The target is the BRICHOS domain of human leukocyte cell-derived chemotaxin 1: GSGAEEAIAVNDFQNGITGIRFAGGEKCYIKAQVKARIPEVGAVTKQSISSKLEGKIMPVKYEENSLIWVAVDQPVKDNSFLSSKVLELCGDLPIFWL

The starting binder is an antibody Fv: VH: QVQLQESGPGLVKPSETLSLTCTVSGFDIEDYLWHWVRQAPGKGLEWLGVIFGDGTTYYNTPFTSRLTISVDTSKNQFSLKLSSVTAADTAVYYCARDELFYIDHWGQGTLVTVSS VL: EIVLTQSPDFQSVTPKEKVTITCRASQSVRKYLHWYQQKPDQSPKLLIKHASKKISGIPSRFSGSGSGTDFTLTINSLEAEDAATYYCQQEFNFKGTFGQGTKLEIK

Predicted starting complex, target first:
């Protein structure tokens, strides 16, 4: 799609946060993870899913203008709650809550 | 301890496909980004492309029509195929690991010569 | 497309002197600029990530600076073992563009 842009997402399941950075983008975004009810059907548990996805570097596509529209106007001032991997994803970029 | 080992034929004929494999030990291939970089004799480093653990790739623009990078997570390997080679493709080929937007480990490199 | 241009291409240097190598990006890469050292017949080795963050085990004489488009690698007191080719590299756009390299030789 012509509206979607290349980005990287990294999950921090311990703190319930996903970080998002676009290729060549001047901002880093974070969002609270939605607490989805995970059915305990089959061989996979909520803990097992989280451990497999923790810290993985996931290419994704988003329309950045849609994120800018909903993002908090001011960047995060205290980023000490973020995991080391989310902080490295964001680098020196200002970090915005979605 | 991370180790990257390039393997494949050292001699390839013009117009054929150059095929190399990088075997990764010490880490799960799905947790990092993986690059191929080459260096023609006496020349600088030339980035070819990167692959993510999920198979997503980004290629250097001149190579988009000839280059395929793939990953085999069950073997902890990723591979390079470069089609329709010429003498200009003679180079040392390196595989490399990317932690998060910087390459932190390199293979030893393997020379591939394209000669008729 | 992002192009990295290094200067100089080549420098012959006396031991213990200060060496400065520059890298200019055609557009801003913020701090996503890295420096590698490649000695003859060896693989490249990461020296500095994110413009200025030195990798563990790299001698204190190496330092990096810059952001945006202009970056500098400095060797404050060159030693003979520092004879090598040095490359800058960026990944801001998820592509791993390299500069053309700077070769340092000892006088």
């Amino acid at each position: 799609g012509s509206g979607a842009e290349e980005a990287i997402a990294v999950n921090d399941f311990q703190n319930g946060i996903t970080g998002i950075r676009f290729a060549g983008g001047e901002k880093c975004y974070i969002k609270a993870q939605v607490k989805a009810r995970i059915p305990e059907v089959g061989a996979v548990t909520k803990q097992s899913i989280s451990s497999k996805l923790e810290g993985k570097i996931m290419p994704v596509k988003y329309e950045e203008n849609s994120l800018i529209w909903v993002a908090v106007d001011q960047p995060v001032k205290d980023n000490s709650f973020l995991s080391s991997k989310v902080l490295e994803l964001c680098g020196d970029l200002p970090i915005f809550w979605l | 301890q991370v180790q990257l080992q390039e393997s494949g034929p050292g001699l390839v004929k013009p117009s054929e496909t150059l095929s190399l494999t990088c075997t990764v030990s010490g880490f799960d291939i799905e947790d990092y980004l993986w690059h191929w970089v080459r260096q023609a004799p006496g020349k600088g480093l030339e980035w070819l492309g990167v692959i993510f653990g999920d198979g997503t790739t980004y290629y250097n623009t001149p190579f988009t029509s000839r280059l395929t990078i793939s990953v085999d997570t069950s073997k902890n390997q990723f591979s390079l195929k470069l089609s329709s080679v010429t003498a200009a493709d003679t180079a040392v080929y390196y595989c490399a690991r990317d932690e998060l937007f910087y390459i932190d480990h390199w293979g030893q490199g393997t020379l591939v010569t394209v000669s008729s | 497309e992002i192009v990295l241009t290094q200067s100089p291409d080549f420098q012959s240097v006396t031991p213990k002197e200060k060496v400065t190598i520059t890298c200019r990006a055609s557009q801003s890469v913020r701090k996503y600029l890295h420096w590698y050292q490649q000695k003859p017949d060896q693989s490249p080795k990461l020296l500095i990530k994110h413009a200025s963050k030195k990798i563990s085990g790299i001698p204190s004489r190496f330092s990096g600076s810059g952001s945006g488009t202009d970056f500098t690698l400095t060797i404050n007191s060159l030693e003979a073992e520092d004879a090598a080719t040095y490359y800058c590299q960026q990944e801001f756009n998820f592509k791993g563009t390299f500069g053309q390299g700077t070769k340092l030789e000892i006088k």

The site spans target strands carrying Glu6, Ile8, Arg21, Ile57 and Pro59, a helix bearing Glu88, and loops around Gly24 and Asp92. At the start, heavy CDR2 lies over the hydrophobic strand residues, heavy CDR3 reaches the helix, and light CDR1 and CDR3 meet the loops.

Binder residues are marked heavy or light, all others belong to the target, and numbering is sequential along each chain. All structures and outcomes are computed predictions, so experiments might tell a different story.

## Variant 1: light 32 and 92

Light p.Tyr32Val/p.Phe92Asn leaves the prediction about level with the start, which remains the running best. Light Tyr32 rests against target Arg21 and Leu93 and hydrogen-bonds to the backbone of Leu89 and Cys90, whereas valine meets only Ala23. Light Asn92 loses the backbone bonds to Arg21 and Gly24. The binder shifts and heavy Asp31 gains a salt bridge to Lys85, so a different fit may offset the losses.

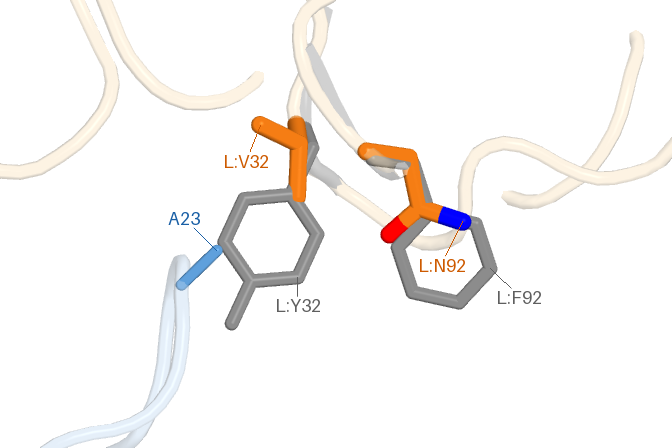
Light p.Tyr32Val/p.Phe92Asn near target Ala23, with the old binder laid onto the new pose, old side chains in gray, new ones in orange and target residues in blue. Here and below, any dashes link polar atoms that lie close in one sampled model; the discussion ignores those that don't recur across predictions.

## Variant 2: heavy 101 and light 93

Heavy p.Phe101Trp/light p.Asn93Ser comes out far behind in the prediction. Tryptophan contacts target Ile8 and Arg21 as phenylalanine does, but heavy Leu100 loses Leu89 and heavy Tyr102 loses its hydrogen bond to Glu88. Light 93 only grazes the target in either form, which suggests that the larger ring unsettles its neighbors in the loop.

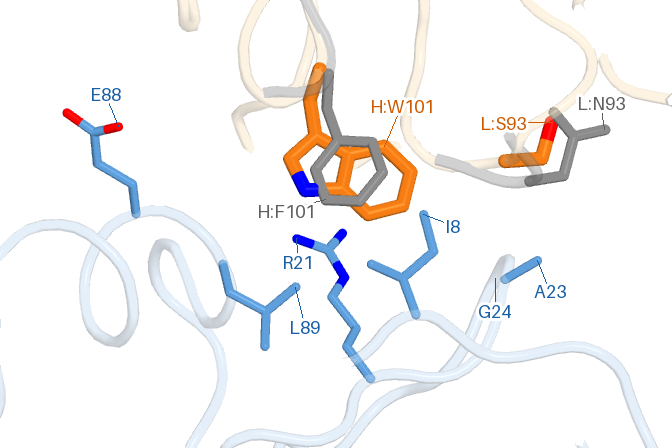
Heavy p.Phe101Trp/light p.Asn93Ser with target Ile8, Arg21, Gly24, Glu88 and Leu89.

## Variant 3: light 31 and 32

With light p.Lys31Thr/p.Tyr32Phe, the modelled interface improves, and this becomes the running best. Light Thr31 adds a hydrogen bond to target Asp92, which lysine merely lies against. Light Phe32, lacking a hydroxyl, gives up the bonds to Leu89 and Cys90, but keeps Arg21 and Leu93 and adds Gly91. A short polar group beside a plain ring seems to suit this loop, though their contributions cannot be separated.

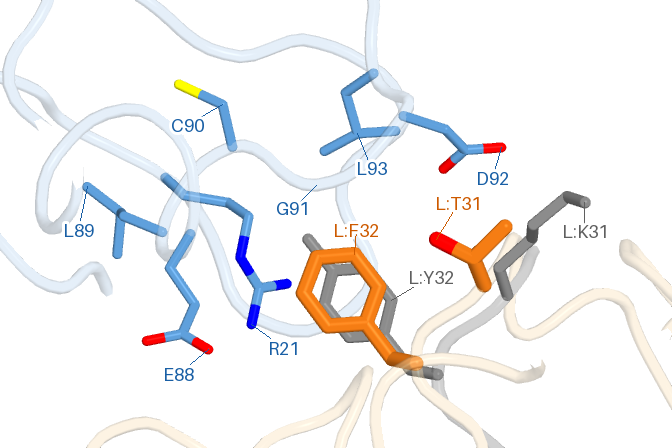
Light p.Lys31Thr/p.Tyr32Phe beside target Arg21 and the stretch from Glu88 to Leu93.

## Variant 4: light 93 and 95

Light p.Asn93Asp/p.Lys95Arg is predicted to be harmless but does not displace the running best. Light Arg95 forms a salt bridge with target Glu6, where lysine has no lasting contact, and light 93 stays at the fringe of Ala23 and Gly24. A new charge pair need not bring a gain, perhaps because both partners must shed water to meet.

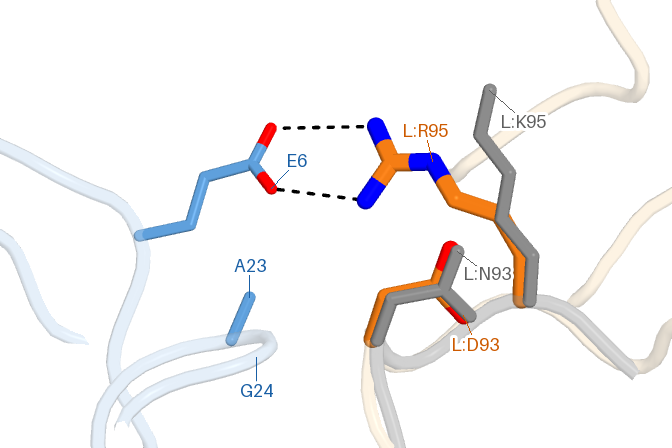
Light p.Asn93Asp/p.Lys95Arg with target Glu6, Ala23 and Gly24.

## Variant 5: light 92 and 94

The prediction hardly moves with light p.Phe92His/p.Phe94Leu. Light His92 keeps the backbone bonds to target Arg21 and Gly24, and trades packing against Gly25 and Leu93 for a hydrogen bond to the Gly25 backbone. Light Leu94 retains Ile8 and Ala23 while releasing Ala7, Arg21 and Phe22. Neither phenylalanine appears indispensable.

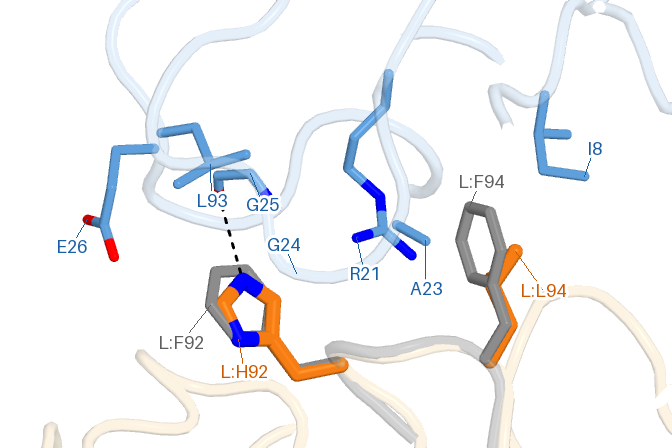
Light p.Phe92His/p.Phe94Leu among target Ile8, Arg21, Ala23, Gly24 and Gly25.

## Variant 6: heavy 56 and light 94

Heavy p.Thr56Met/light p.Phe94Met is predicted to be harmful. Heavy Met56 keeps target Pro59 and also reaches Glu6, against which heavy Tyr58 stops packing. Light Met94 holds only Ile8 and Ala23, but so does the tolerated leucine, so that narrower contact does not explain the result. Losses elsewhere, including the bond from light Thr31 to Asp92, may contribute.

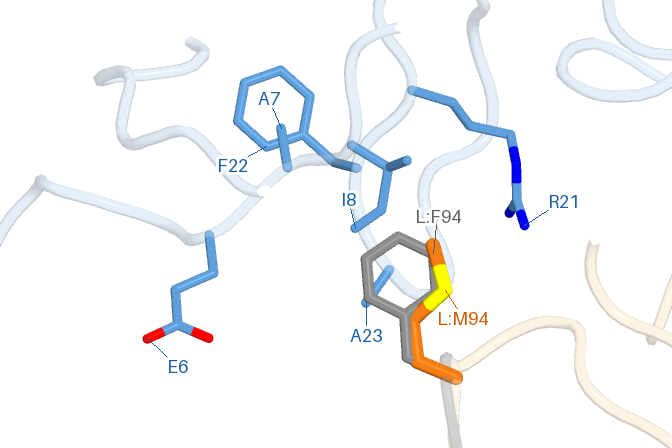
Light p.Phe94Met with target Ala7, Ile8, Arg21, Phe22 and Ala23.

## Variant 7: heavy 58 and light 93

Heavy p.Tyr58Arg/light p.Asn93Gly roughly ties with the running best in the prediction and is not kept. Heavy Arg58 replaces tyrosine's hydrogen bond and packing at target Glu6 with a salt bridge, while light Gly93 remains peripheral. Target Glu88 gains a hydrogen bond from heavy Tyr102 and loses one from light His50, so the exchanges may simply cancel.

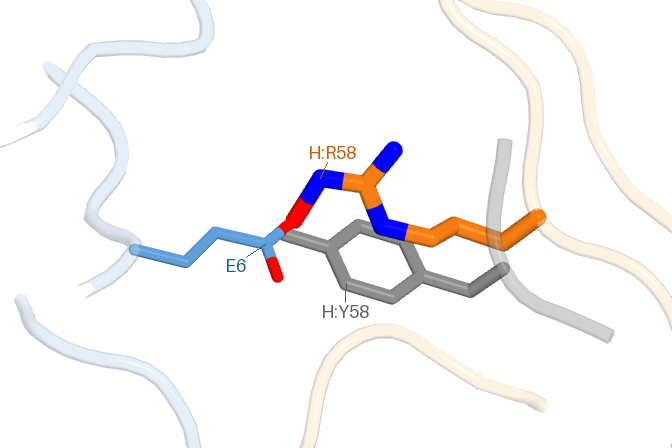
Heavy p.Tyr58Arg next to target Glu6.

## Variant 8: light 30 and 32

With light p.Arg30Asn/p.Phe32Ile, the modelled interface deteriorates. Light Arg30 forms salt bridges with target Glu26 and Asp92, and neutral asparagine loses both, although it still bonds to the Asp92 backbone. Light Ile32 makes no stable contact where the ring covers Arg21, Gly91 and Leu93. The missing charge, the missing ring or both could be responsible.

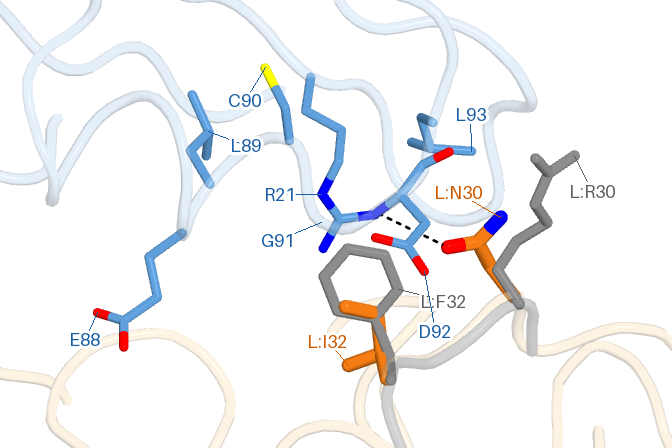
Light p.Arg30Asn/p.Phe32Ile with target Arg21, Gly91, Asp92 and Leu93.

## Variant 9: heavy 30 and light 92

Heavy p.Glu30Asp/light p.Phe92Tyr makes little predicted difference. Heavy Asp30 forms a salt bridge with target Lys56, which glutamate only brushes in the running best. Light Tyr92 adds hydrogen bonds to the backbone of Gly24 and Gly25 but leaves Leu93. Light Arg30 also loses its bridge to Glu26 and light Thr31 its bond to Asp92, plausibly balancing the gains.

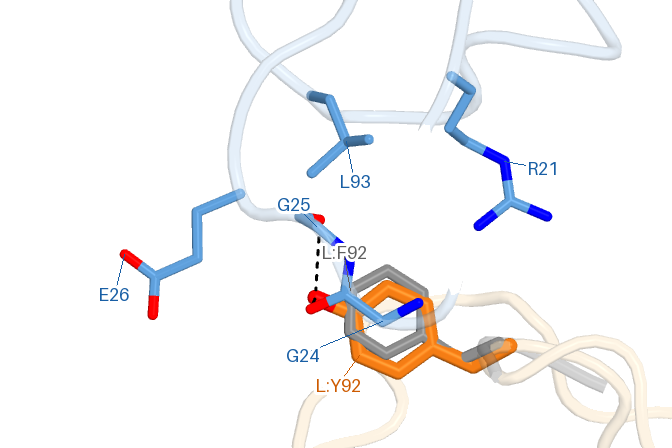
Light p.Phe92Tyr near target Arg21, Gly24, Gly25, Glu26 and Leu93.

## Variant 10: heavy 58 and 101

Heavy p.Tyr58Arg/p.Phe101Thr comes out ahead in the prediction and becomes the running best. Heavy Arg58 again pairs with target Glu6. Heavy Thr101 exchanges the ring's contact with Ile8 for packing and a hydrogen bond at Glu88, while light Lys49 and light His50 let go of that glutamate. Heavy Leu100 gains Val10.

Since the arginine brings no gain alongside a different partner in variant 7, threonine is the likelier contributor. Together with the tryptophan result, this suggests that heavy 101 suits a small polar residue better than a bulky ring.

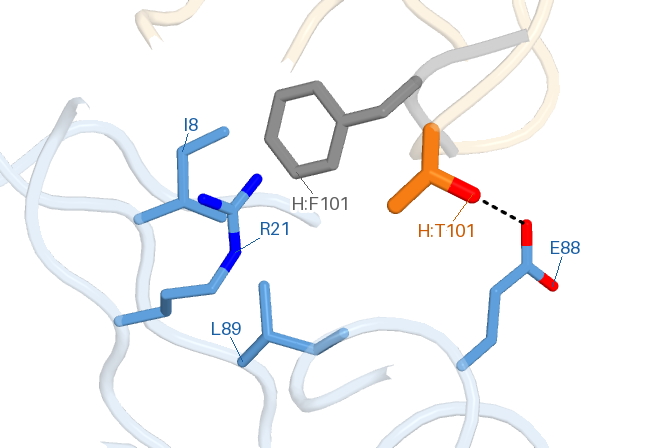
Heavy p.Phe101Thr with target Ile8, Arg21, Glu88 and Leu89.

## Variant 11: heavy 30 and light 95

Heavy p.Glu30Asp/light p.Lys95Arg is predicted to be neutral, so the running best stands. Two positions with little or no contact acquire salt bridges, heavy Asp30 to target Lys56 and light Arg95 to Glu6. As in variants 4 and 9, these bridges form without an evident benefit.

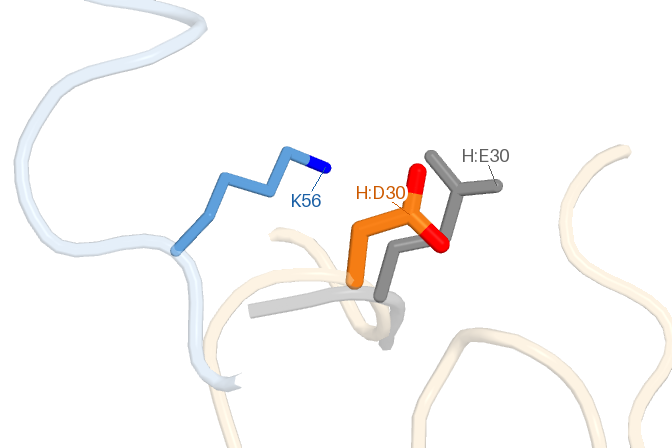
Heavy p.Glu30Asp beside target Lys56.

## Variant 12: light 92 and 93

The modelled interface holds steady with light p.Phe92Tyr/p.Asn93Thr. Light Tyr92 again adds bonds to the backbone of target Gly24 and Gly25, and again the light Arg30 bridge to Glu26 and the light Thr31 bond to Asp92 disappear. The repetition suggests a trade between the two light-chain loops. Light Thr93, like asparagine, only skims Ala23 and Gly24.

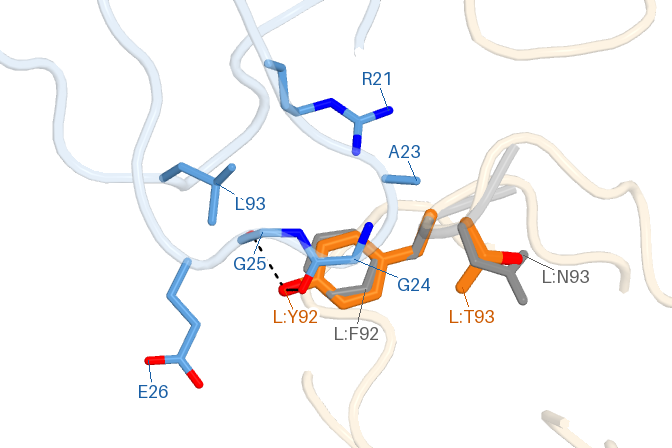
Light p.Phe92Tyr/p.Asn93Thr along target Ala23, Gly24, Gly25 and Glu26.

## Variant 13: light 31 and 32

Light p.Thr31Lys/p.Phe32Ser falls behind the running best in the prediction. Light Lys31 loses the hold on target Asp92, and light Ser32 loses the ring's contacts with Arg21, Gly91 and Leu93. The binder settles differently, leaving both residues in only glancing contact near Gly24. Lysine is compatible with the original pose in the starting design, so the small serine is the likelier cause of the movement.

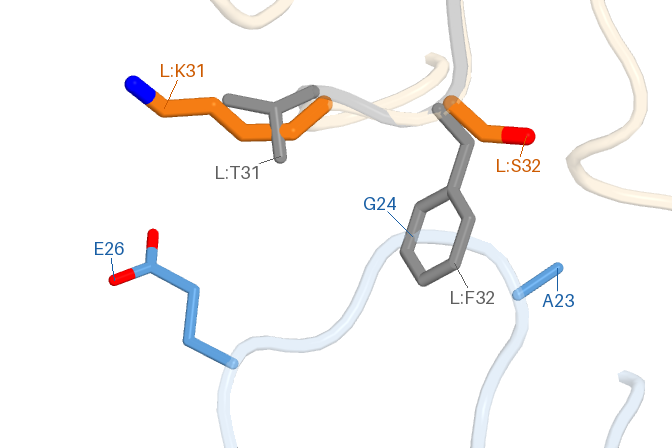
Light p.Thr31Lys/p.Phe32Ser near target Ala23, Gly24 and Glu26, with the old binder laid onto the new pose.

## Variant 14: light 94 and 95

Light p.Phe94Gln/p.Lys95Arg is predicted to be slightly helpful and is carried forward as the running best. Light Gln94 still lies against target Ala7, Ile8 and Ala23, and replaces packing at Arg21 and Phe22 with a hydrogen bond to the Arg21 backbone. Light Arg95 bridges to Glu6, and heavy Arg58 gains a bond to the Ala7 backbone. Earlier variants with light Arg95 are neutral, so the small gain may come from glutamine's amide or from the combination.

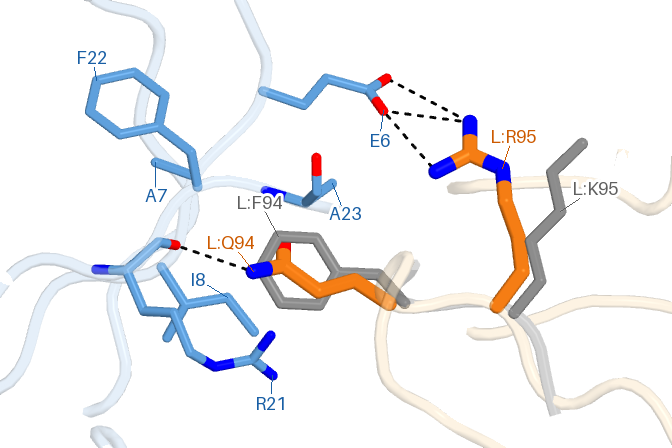
Light p.Phe94Gln/p.Lys95Arg with target Glu6, Ala7, Ile8, Arg21 and Ala23.

## Variant 15: heavy 33 and light 95

Heavy p.Leu33Met/light p.Arg95Tyr leaves the prediction essentially unchanged and is not kept. Heavy Met33 covers target Ile57 as leucine does. Light Tyr95 gives up the salt bridge to Glu6, and heavy Arg58 loses its bond to Ala7, suggesting that neither interaction is essential.

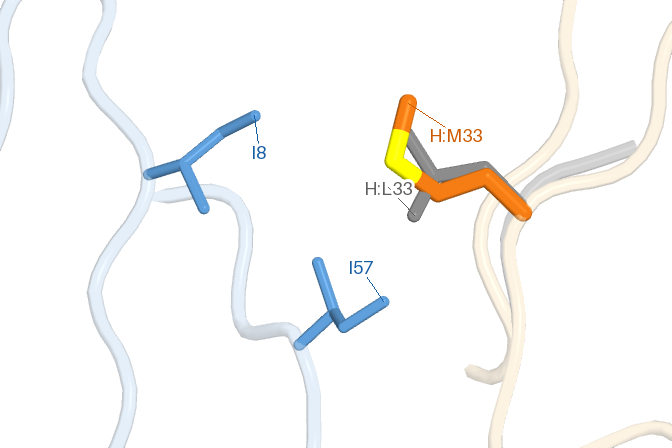
Heavy p.Leu33Met near target Ile8 and Ile57.

## The overall best and its lessons

Variant 14 is the overall best and comes out far ahead of the start in the prediction. It carries heavy p.Tyr58Arg/p.Phe101Thr and light p.Lys31Thr/p.Tyr32Phe/p.Phe94Gln/p.Lys95Arg, and its interface is modelled with confidence.

Its sequence is: VH: QVQLQESGPGLVKPSETLSLTCTVSGFDIEDYLWHWVRQAPGKGLEWLGVIFGDGTTRYNTPFTSRLTISVDTSKNQFSLKLSSVTAADTAVYYCARDELTYIDHWGQGTLVTVSS VL: EIVLTQSPDFQSVTPKEKVTITCRASQSVRTFLHWYQQKPDQSPKLLIKHASKKISGIPSRFSGSGSGTDFTLTINSLEAEDAATYYCQQEFNQRGTFGQGTKLEIK

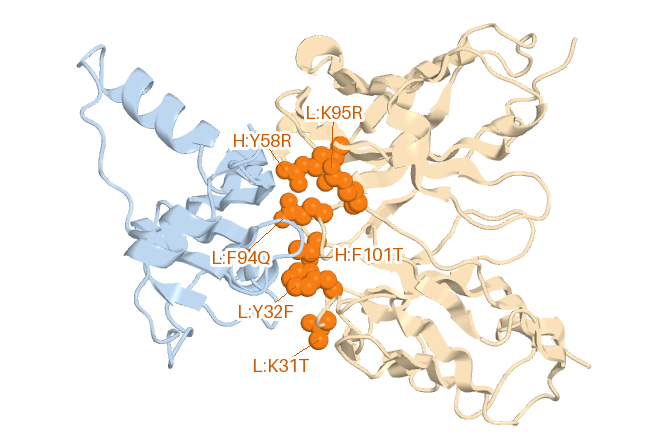
The whole final complex, with the target in pale blue, the binder in pale orange and side chains that differ from the start as orange spheres.

Around target Asp92, the predictions favor arginine at light 30 for the acidic residues, threonine at light 31 for a hydrogen bond, and phenylalanine at light 32 against Arg21, Gly91 and Leu93. They also favor a small hydrogen-bonding residue at heavy 101 facing Glu88, accompanied by heavy Arg58 near Glu6, and more weakly glutamine at light 94. Because the mutations come in pairs, each preference is an inference.

Heavy Leu33, heavy Phe52 and heavy Leu100 supply hydrophobic cover around Ile57, although the latter two are never varied. Light 92 keeps its backbone bonds with phenylalanine, histidine or tyrosine. Light 93 is permissive, and extra salt bridges from heavy 30 or light 95 appear to add little.

The predictions argue against more bulk at heavy 101 and against the paired methionines at heavy 56 and light 94. They also disfavor removing the light 32 ring together with light Arg30 or light Thr31. The only variant that loses this ring without a predicted cost adopts a different pose.